Researcher: A leucine with a glutamate right beside it marks a strand at this site on a NUDIX domain-containing protein from Bacillota. The binder is a nanobody, numbered sequentially along its chain.

The target sequence: MLEKLQGRKPTLIDMESYRRSAVVIPLMETENGYEVLFEVRAIGLKHQPGEICFPGGGCDRGEMPEAAALREICEELLLSSDQVLLEAPMDIFVSPFNMVIYPYLGTLKSYEGTYSRDEVLEIFTVPLRFFMENEPGIYYNKVYTEPPENFPWDKVRGGYRYRWNTGTYPVLFYEYKDRVIWGITARIMRNTVQLMRAAGWRIE

The starting nanobody: QVQLVETGGGLVQPGGSLRLSCTASGFSYKIKLMTWYRQAPGKQRELVAVIRTSDGYANYTDSVRGRFTISRDNTKNMVYLQMNSLKPEDTAVYYCNVNNGGSWGQGTQVTVSS

Co-folded model of the target and the binder:
Amino acid sequence: MLEKLQGRKPTLIDMESYRRSAVVIPLMETENGYEVLFEVRAIGLKHQPGEICFPGGGCDRGEMPEAAALREICEELLLSSDQVLLEAPMDIFVSPFNMVIYPYLGTLKSYEGTYSRDEVLEIFTVPLRFFMENEPGIYYNKVYTEPPENFPWDKVRGGYRYRWNTGTYPVLFYEYKDRVIWGITARIMRNTVQLMRAAGWRIE
Amino acid sequence: QVQLVETGGGLVQPGGSLRLSCTASGFSYKIKLMTWYRQAPGKQRELVAVIRTSDGYANYTDSVRGRFTISRDNTKNMVYLQMNSLKPEDTAVYYCNVNNGGSWGQGTQVTVSS
């Protein structure tokens, strides 16, 4: 019955085939303003060892992204859940590579620089002001599709000459005291800055 | 200006040893992390070893664990890579890096051939 569909909230088509992750953009209040915390991933990790990222990880089956974000940051930084306040959901990152990331803006309370050596090699912070005052470098990768060899061209108007859509994939770069924060982490950070400005955040 | 200078590369037979050195200068901030990377012809630059300056914690990619040792000299702002039991697969240009930064030196060539 159509009544069972009423009031539903839409999701993304093929969501179960996507790798789902959640991250926290962690803010730390200091006497000189907010600082954004970043991790350097442990060398032993399967994905992106030694790279700069936000705390976070994969969502377990049936786990809400907000719960995954909180669980992962507490595990990685050795925090209790009452030390992390998830202030707001940020915009969802959807990649052309079957990946979805749910970012959350959060604040840390009484953080003493702890972290799990199994998952984190190092932490560092960057003033939020830096991201508010500096635009990232932006470079565009081309995105296109390549049909398989057994593609049924006889079922497509125009046949093998069909003009597939193409796109671009922005790759952003922030440089702070020679640290290079780039890629998806930089895109999430820039989008967060844009949302904070739209909400009336001021660096003064 | 940040400068990174790598030295100590050379030609060595399989099973041999080399010690690489890196001098970092021109930093106006604390160096918290020092790393070695390598790049073989036609391949991406890959992480090899890392050392955290605060406590000397070191770690390695699996392919070099047990054969390579990273160390540093706190007084000279230098990092070393002792490379033992070298294999042809270790042939690459070796680079050091600090704080995941965008500055790179020219690197030092290591060639392991019979």

Modeller: Every structure and binding effect here is predicted by computation, and none is measured. Each variant is compared with the baseline, the best design so far. The starting nanobody has no reliable pose, so its contacts are unknown.

Researcher: Take K32M/R52M/N59F, which changes the binder's Lys32 in CDR1 and Arg52 and Asn59 in CDR2. What happens to binding?

Modeller: Predicted binding decreases, and the pose stays uncertain. Two positive charges give way to greasy side chains, but no contacts explain the result.

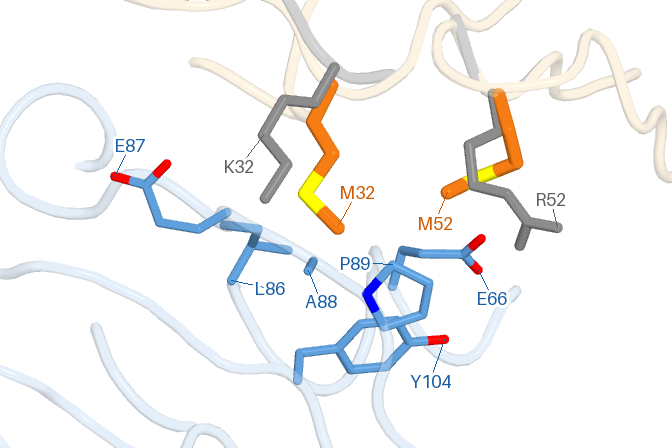
K32M and R52M near target Glu66, Leu86, Glu87 and Tyr104, superposed, with old side chains gray, new ones orange and target residues blue. Only one of the repeated predictions is pictured each time, with dashes for its possible hydrogen bonds; the description keeps to bonds found in a majority of the models.

Researcher: Is G101V, in CDR3, favourable or unfavourable?

Modeller: Unfavourable, as modelled, again without a dependable pose. Glycine allows backbone angles that valine resists, which may matter in this loop.

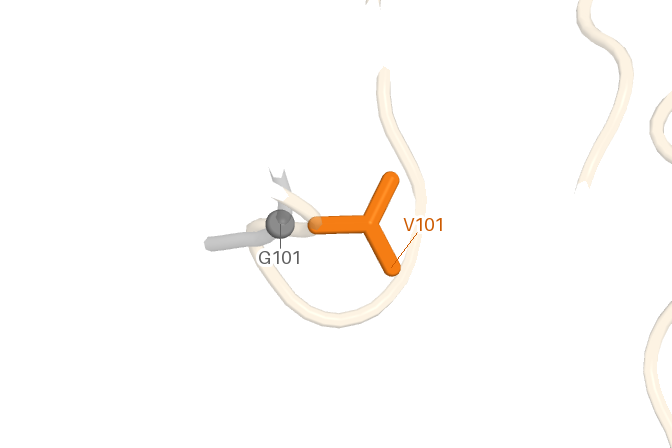
G101V superposed, with no target residue close enough to draw.

Researcher: Is L33I/Y57R/G101S, with a change in each CDR, an improvement on the baseline?

Modeller: No, it is a predicted step backward. The nanobody still has no settled placement, and the three effects cannot be separated.

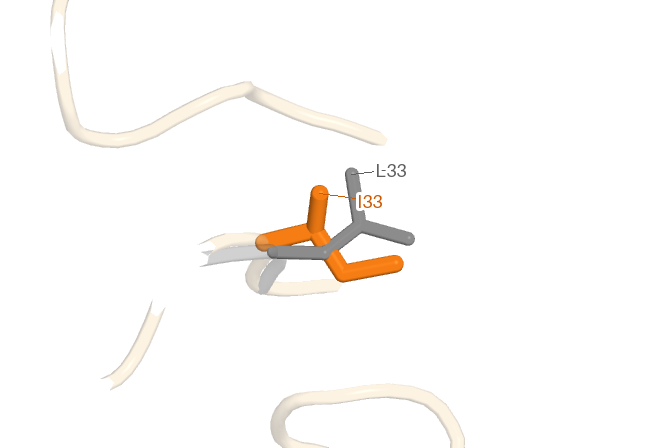
L33I superposed, with no target residue within drawing range.

Researcher: What does Y29F/K32F/L33I, all within CDR1, do to binding?

Modeller: Binding is expected to fall. The loop becomes more hydrophobic without finding a convincing place on the target.

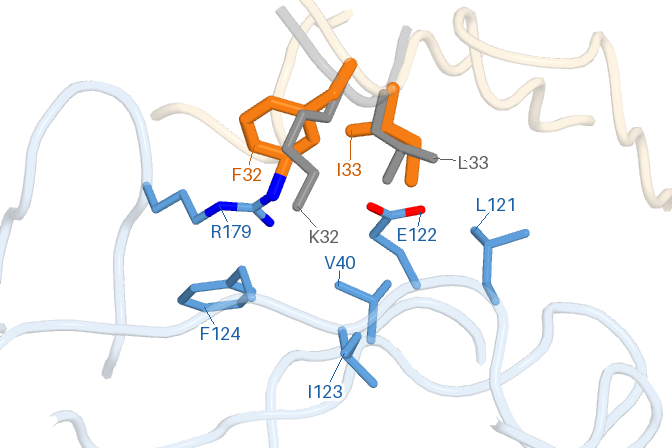
K32F and L33I with target Val40, Leu121, Glu122 and Arg179.

Researcher: Does Y57L, in CDR2, help or hurt?

Modeller: It hurts in the prediction. Losing the aromatic ring may be the cost, though the pose is too uncertain to show why.

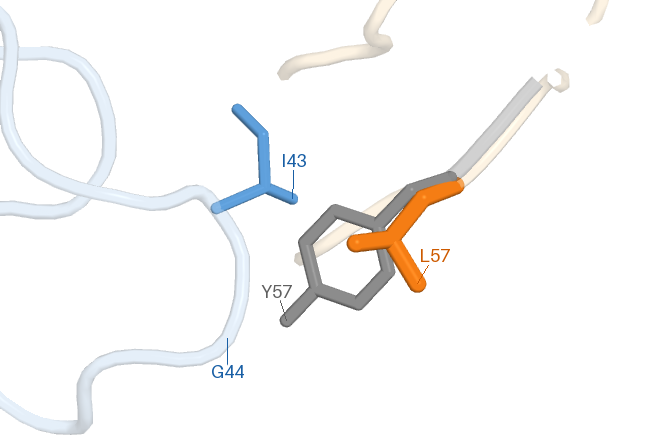
Y57L superposed, beside target Ile43 and Gly44.

Researcher: Does Y29F alone, removing just a hydroxyl from CDR1, beat the baseline?

Modeller: No, it is predicted to do worse, and there are no trustworthy contacts to account for that.

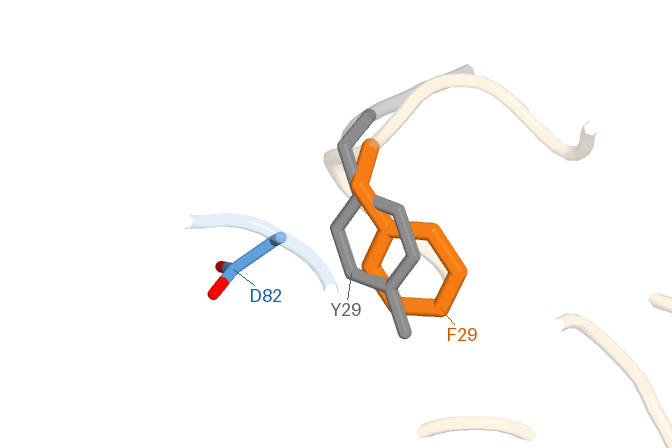
Y29F superposed, beside target Asp82.

Researcher: How does binding respond to G101N in CDR3?

Modeller: Computed binding drops, with the pose still unresolved. Valine, asparagine and, alongside other changes, serine all fare worse than glycine, so the loop may need its flexibility.

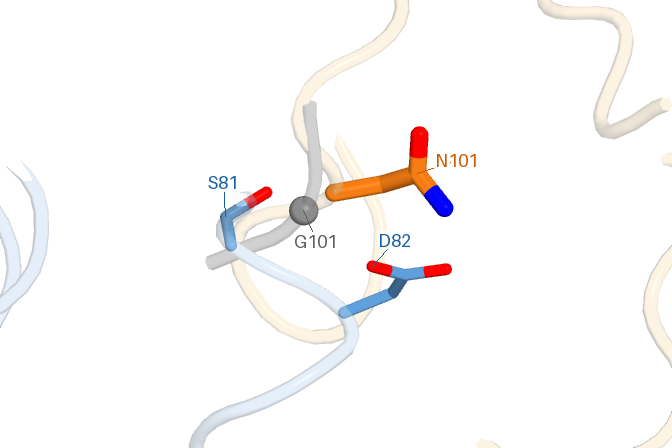
G101N superposed, near target Ser81 and Asp82.

Researcher: K32R/R52K/Y57F exchanges lysine and arginine between CDR1 and CDR2 and removes the hydroxyl from Tyr57. Favourable or unfavourable?

Modeller: Favourable in the prediction, and a credible pose appears. The binder's Arg32 forms salt bridges with target Glu122 and Asp178, although the like-charged target Arg179 lies close. Binder Lys52 hydrogen-bonds to target Tyr115 and the backbone of Leu121, and also rests against that leucine. Binder Phe57 lies against target Arg117.

Arginine's broad charged tip plausibly suits a pair of acids, and lysine's compact tip may fit better by the backbone. The changes come together, so none earns the credit alone. All three carry forward into the new baseline.

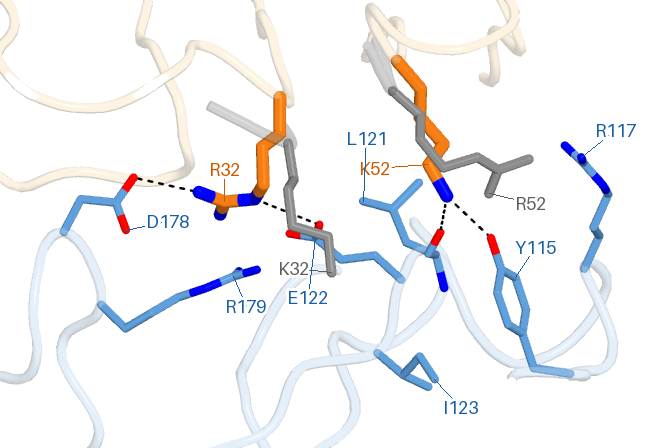
K32R and R52K among target Tyr115, Arg117, Leu121, Glu122, Asp178 and Arg179.

Researcher: The binder's Asn100, in CDR3, hydrogen-bonds to the backbone of target Gly50. Is N100F an improvement?

Modeller: Yes, a large predicted improvement. Phe100 gives up the hydrogen bond and settles against target Val40, Gly50 and Leu121. Glycine leaves room for a flat ring, and the flanking side chains are hydrophobic, so covering them probably outweighs the lost bond. Elsewhere, binder Asn59 gains a hydrogen bond to the backbone of target Ile43, while binder Leu33 loses contact with target Glu122. Phe100 joins the baseline.

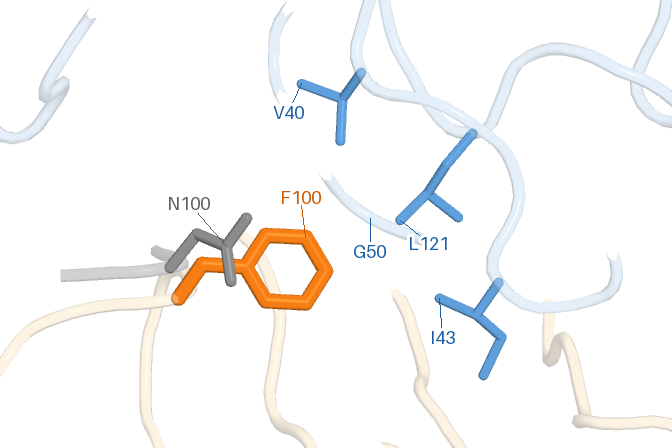
N100F with target Val40, Ile43, Gly50 and Leu121.

Researcher: In the binder, Tyr29 only grazes target Asp178, Ser54 in CDR2 has no lasting contact, and Phe57 now leans on target Arg117 and Leu121. What happens to binding with Y29S/S54G/F57Y?

Modeller: Predicted binding increases. Ser29 and Gly54 make no consistent contact, Tyr57 keeps the same partners, and binder Asn59 loses both its hydrogen bond and its packing with target Ile43. The contacts don't explain the gain, though glycine might ease the CDR2 turn. This variant becomes the baseline.

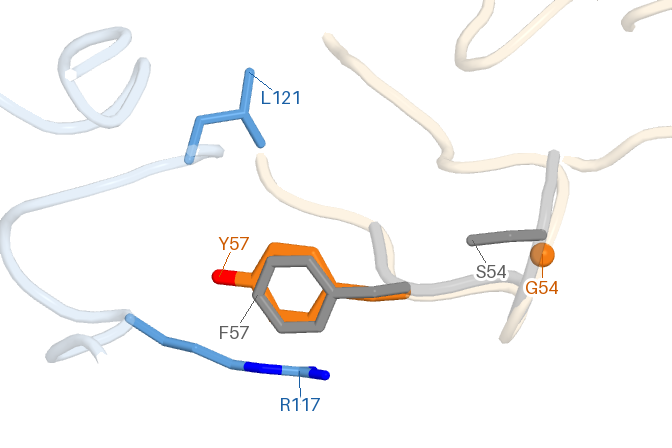
F57Y and S54G with target Arg117 and Leu121.

Researcher: Binder Arg32 pairs with target Glu122 and Asp178, binder Asp55 in CDR2 forms a salt bridge with target Arg117, and binder Asn99 in CDR3 hydrogen-bonds to Asp178. Is R32N/D55Q/N99T favourable?

Modeller: It is predicted to be strongly unfavourable, and the pose is no longer reliable. Neutral amides cannot form salt bridges, and threonine may not reach where asparagine does. Lost charge pairing is a likely cause, but no single change is isolated.

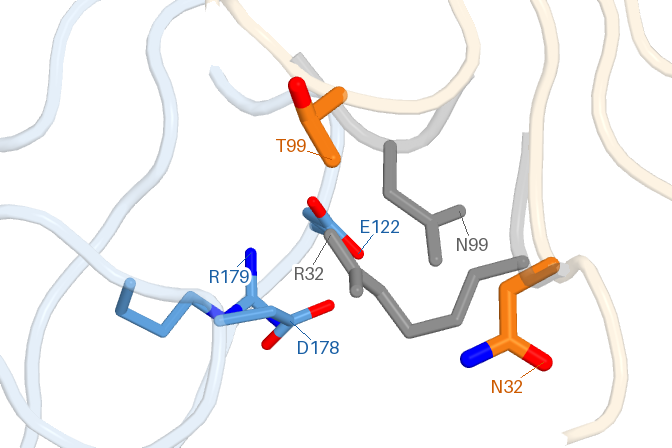
R32N and N99T superposed, with target Glu122, Asp178 and Arg179.

Researcher: Binder Tyr57 covers target Arg117 and Leu121, Asn99 bonds to target Asp178, and Phe100 sits on target Val40, Gly50 and Leu121. Does Y57N/N99I/F100L improve on that?

Modeller: No, the prediction is a long step backward, with no dependable placement. Both rings beside target Leu121 go, and isoleucine's side chain cannot hydrogen-bond to an aspartate. Any of these losses could contribute.

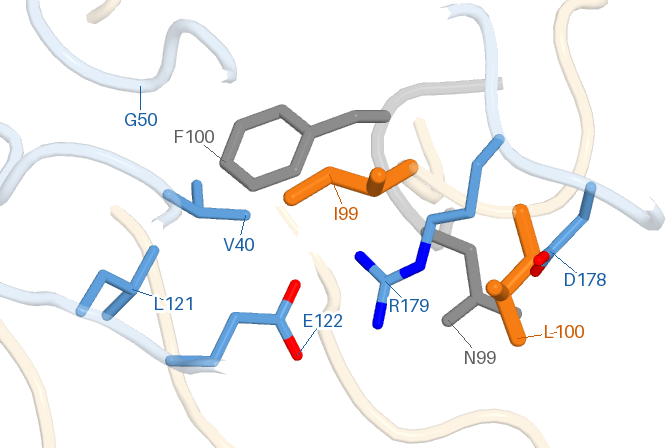
F100L and N99I superposed, with target Val40, Gly50, Leu121 and Asp178.

Researcher: R32Y/K52R/F100N changes the binder's arginine at the target's acid pair, its lysine at target Tyr115 and Leu121, and its ring over target Gly50. What happens to binding?

Modeller: Modelled binding falls sharply and the pose becomes uncertain. Tyrosine has no positive charge for the acids, and Asn100 undoes a large predicted gain. Arg52's own effect cannot be read against those losses.

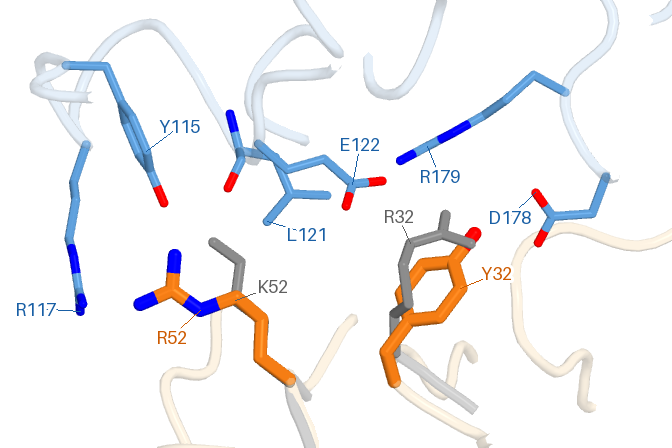
R32Y and K52R superposed, with target Tyr115, Leu121, Glu122 and Asp178.

Researcher: Binder Ser29 and Gly54 make no regular contact, while Leu33 rests on target Leu121. Is S29Y/L33I/G54S favourable or unfavourable?

Modeller: Strongly unfavourable in the prediction, even though contacts are added. Tyr29 meets target Asp178, Ile33 touches target Glu122 as well as Leu121, and binder Arg32 presses against target Arg179. Ser54 stays clear of the target.

Crowding two positive groups could be costly, as could isoleucine's branch near the backbone. However, this variant also reverses two changes from an earlier gain, so the cause stays open. More contact need not mean a better fit.

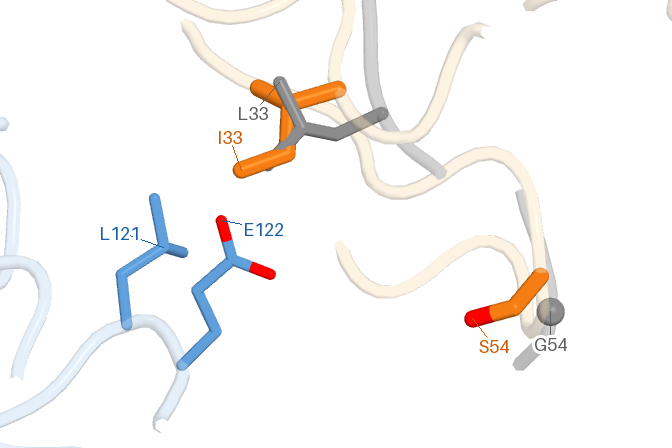
L33I and G54S with target Leu121 and Glu122.

Researcher: Binder Phe100 lies across target Val40, Gly50 and Leu121. Is F100H on its own an improvement?

Modeller: No, it is predicted to be far worse, and confidence in the pose is lost. Histidine is flat too, but smaller and more polar, so it probably covers this patch poorly. Together with the gain over asparagine, that suggests a need for a large nonpolar face.

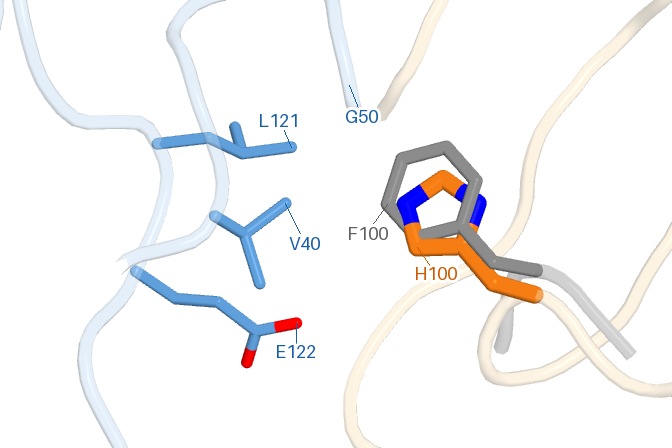
F100H with target Val40, Gly50, Leu121 and Glu122.

Researcher: The binder's Val50, in CDR2, nestles against target Ile43 and Leu121. What does V50I do to binding?

Modeller: Expected binding decreases steeply, leaving no reliable pose. Isoleucine is only one carbon larger and still hydrophobic, so the likely explanation is a tight fit with no room to spare.

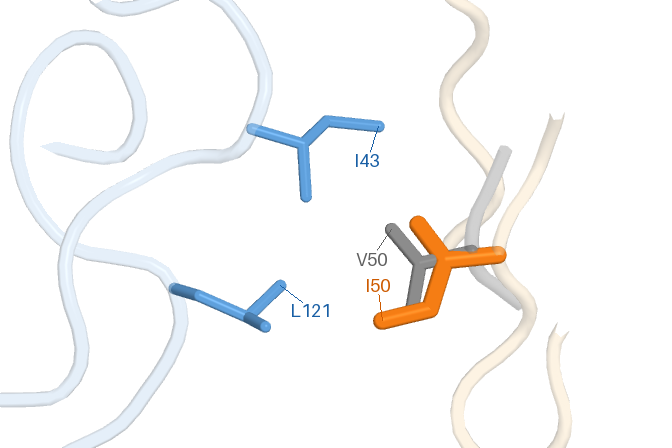
V50I with target Ile43 and Leu121.

Researcher: Binder Asp55 and Tyr57 both meet target Arg117, Tyr57 also touches target Leu121, and Asn99 bonds to target Asp178. Is D55N/Y57D/N99M favourable?

Modeller: It is predicted to be very unfavourable, with no convincing pose. Moving the negative charge to position 57 sacrifices the ring and may put an acid beside the target's leucine. Methionine is also a poor hydrogen-bond partner for Asp178. Their separate effects are unknown.

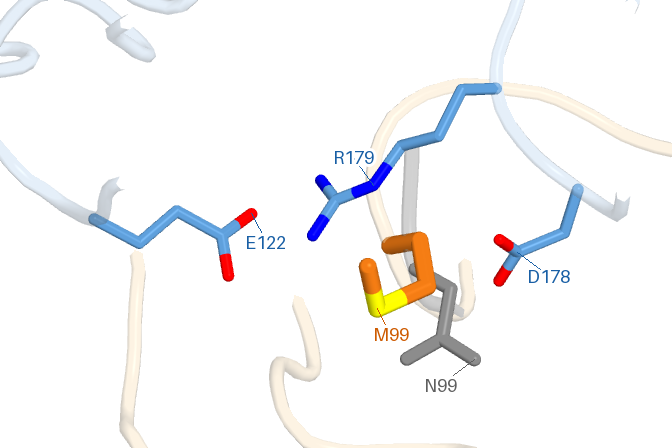
N99M superposed, with target Glu122, Asp178 and Arg179.

Researcher: Which design comes out best overall?

Modeller: The baseline carrying Y29S/K32R/R52K/S54G/N100F, with position 57 back at its original tyrosine. It is predicted to bind far better than the start, with a confidently modelled interface.

Its sequence: QVQLVETGGGLVQPGGSLRLSCTASGFSSKIRLMTWYRQAPGKQRELVAVIKTGDGYANYTDSVRGRFTISRDNTKNMVYLQMNSLKPEDTAVYYCNVNFGGSWGQGTQVTVSS

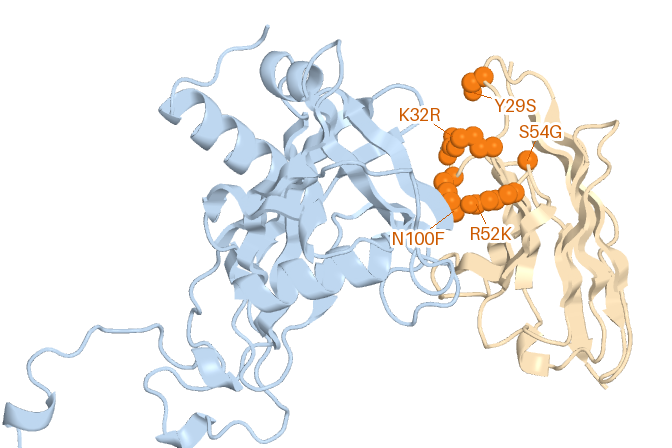
The whole complex, with the target pale blue, the binder pale orange and side chains that differ from the start as orange spheres.

Researcher: What does this target want from a binder?

Modeller: The predictions favour a close hydrophobic fit around target Leu121, which binder Leu33, Val50, Lys52, Tyr57 and Phe100 all touch. The clearest preferences, from single changes, are phenylalanine at 100, over target Val40 and Gly50, and valine at 50, beside target Ile43. The binder's framework Leu47 extends that surface onto target Ile43 and Pro49.

Around that core they favour complementary polar groups: arginine at 32 for target Glu122 and Asp178, lysine at 52 for target Tyr115 and the Leu121 backbone, aspartate at 55 and an aromatic ring at 57 for target Arg117, and asparagine at 99 for Asp178. Small residues at 29 and 54 accompany the best prediction. These preferences are less certain because they rest mostly on combined changes.

The predictions argue against extra bulk at 50, a polar residue at 100, and stripping the charges or rings from the interface. More tentatively, they disfavour isoleucine at 33, replacing Gly101, and crowding the binder's Arg32 against the target's Arg179.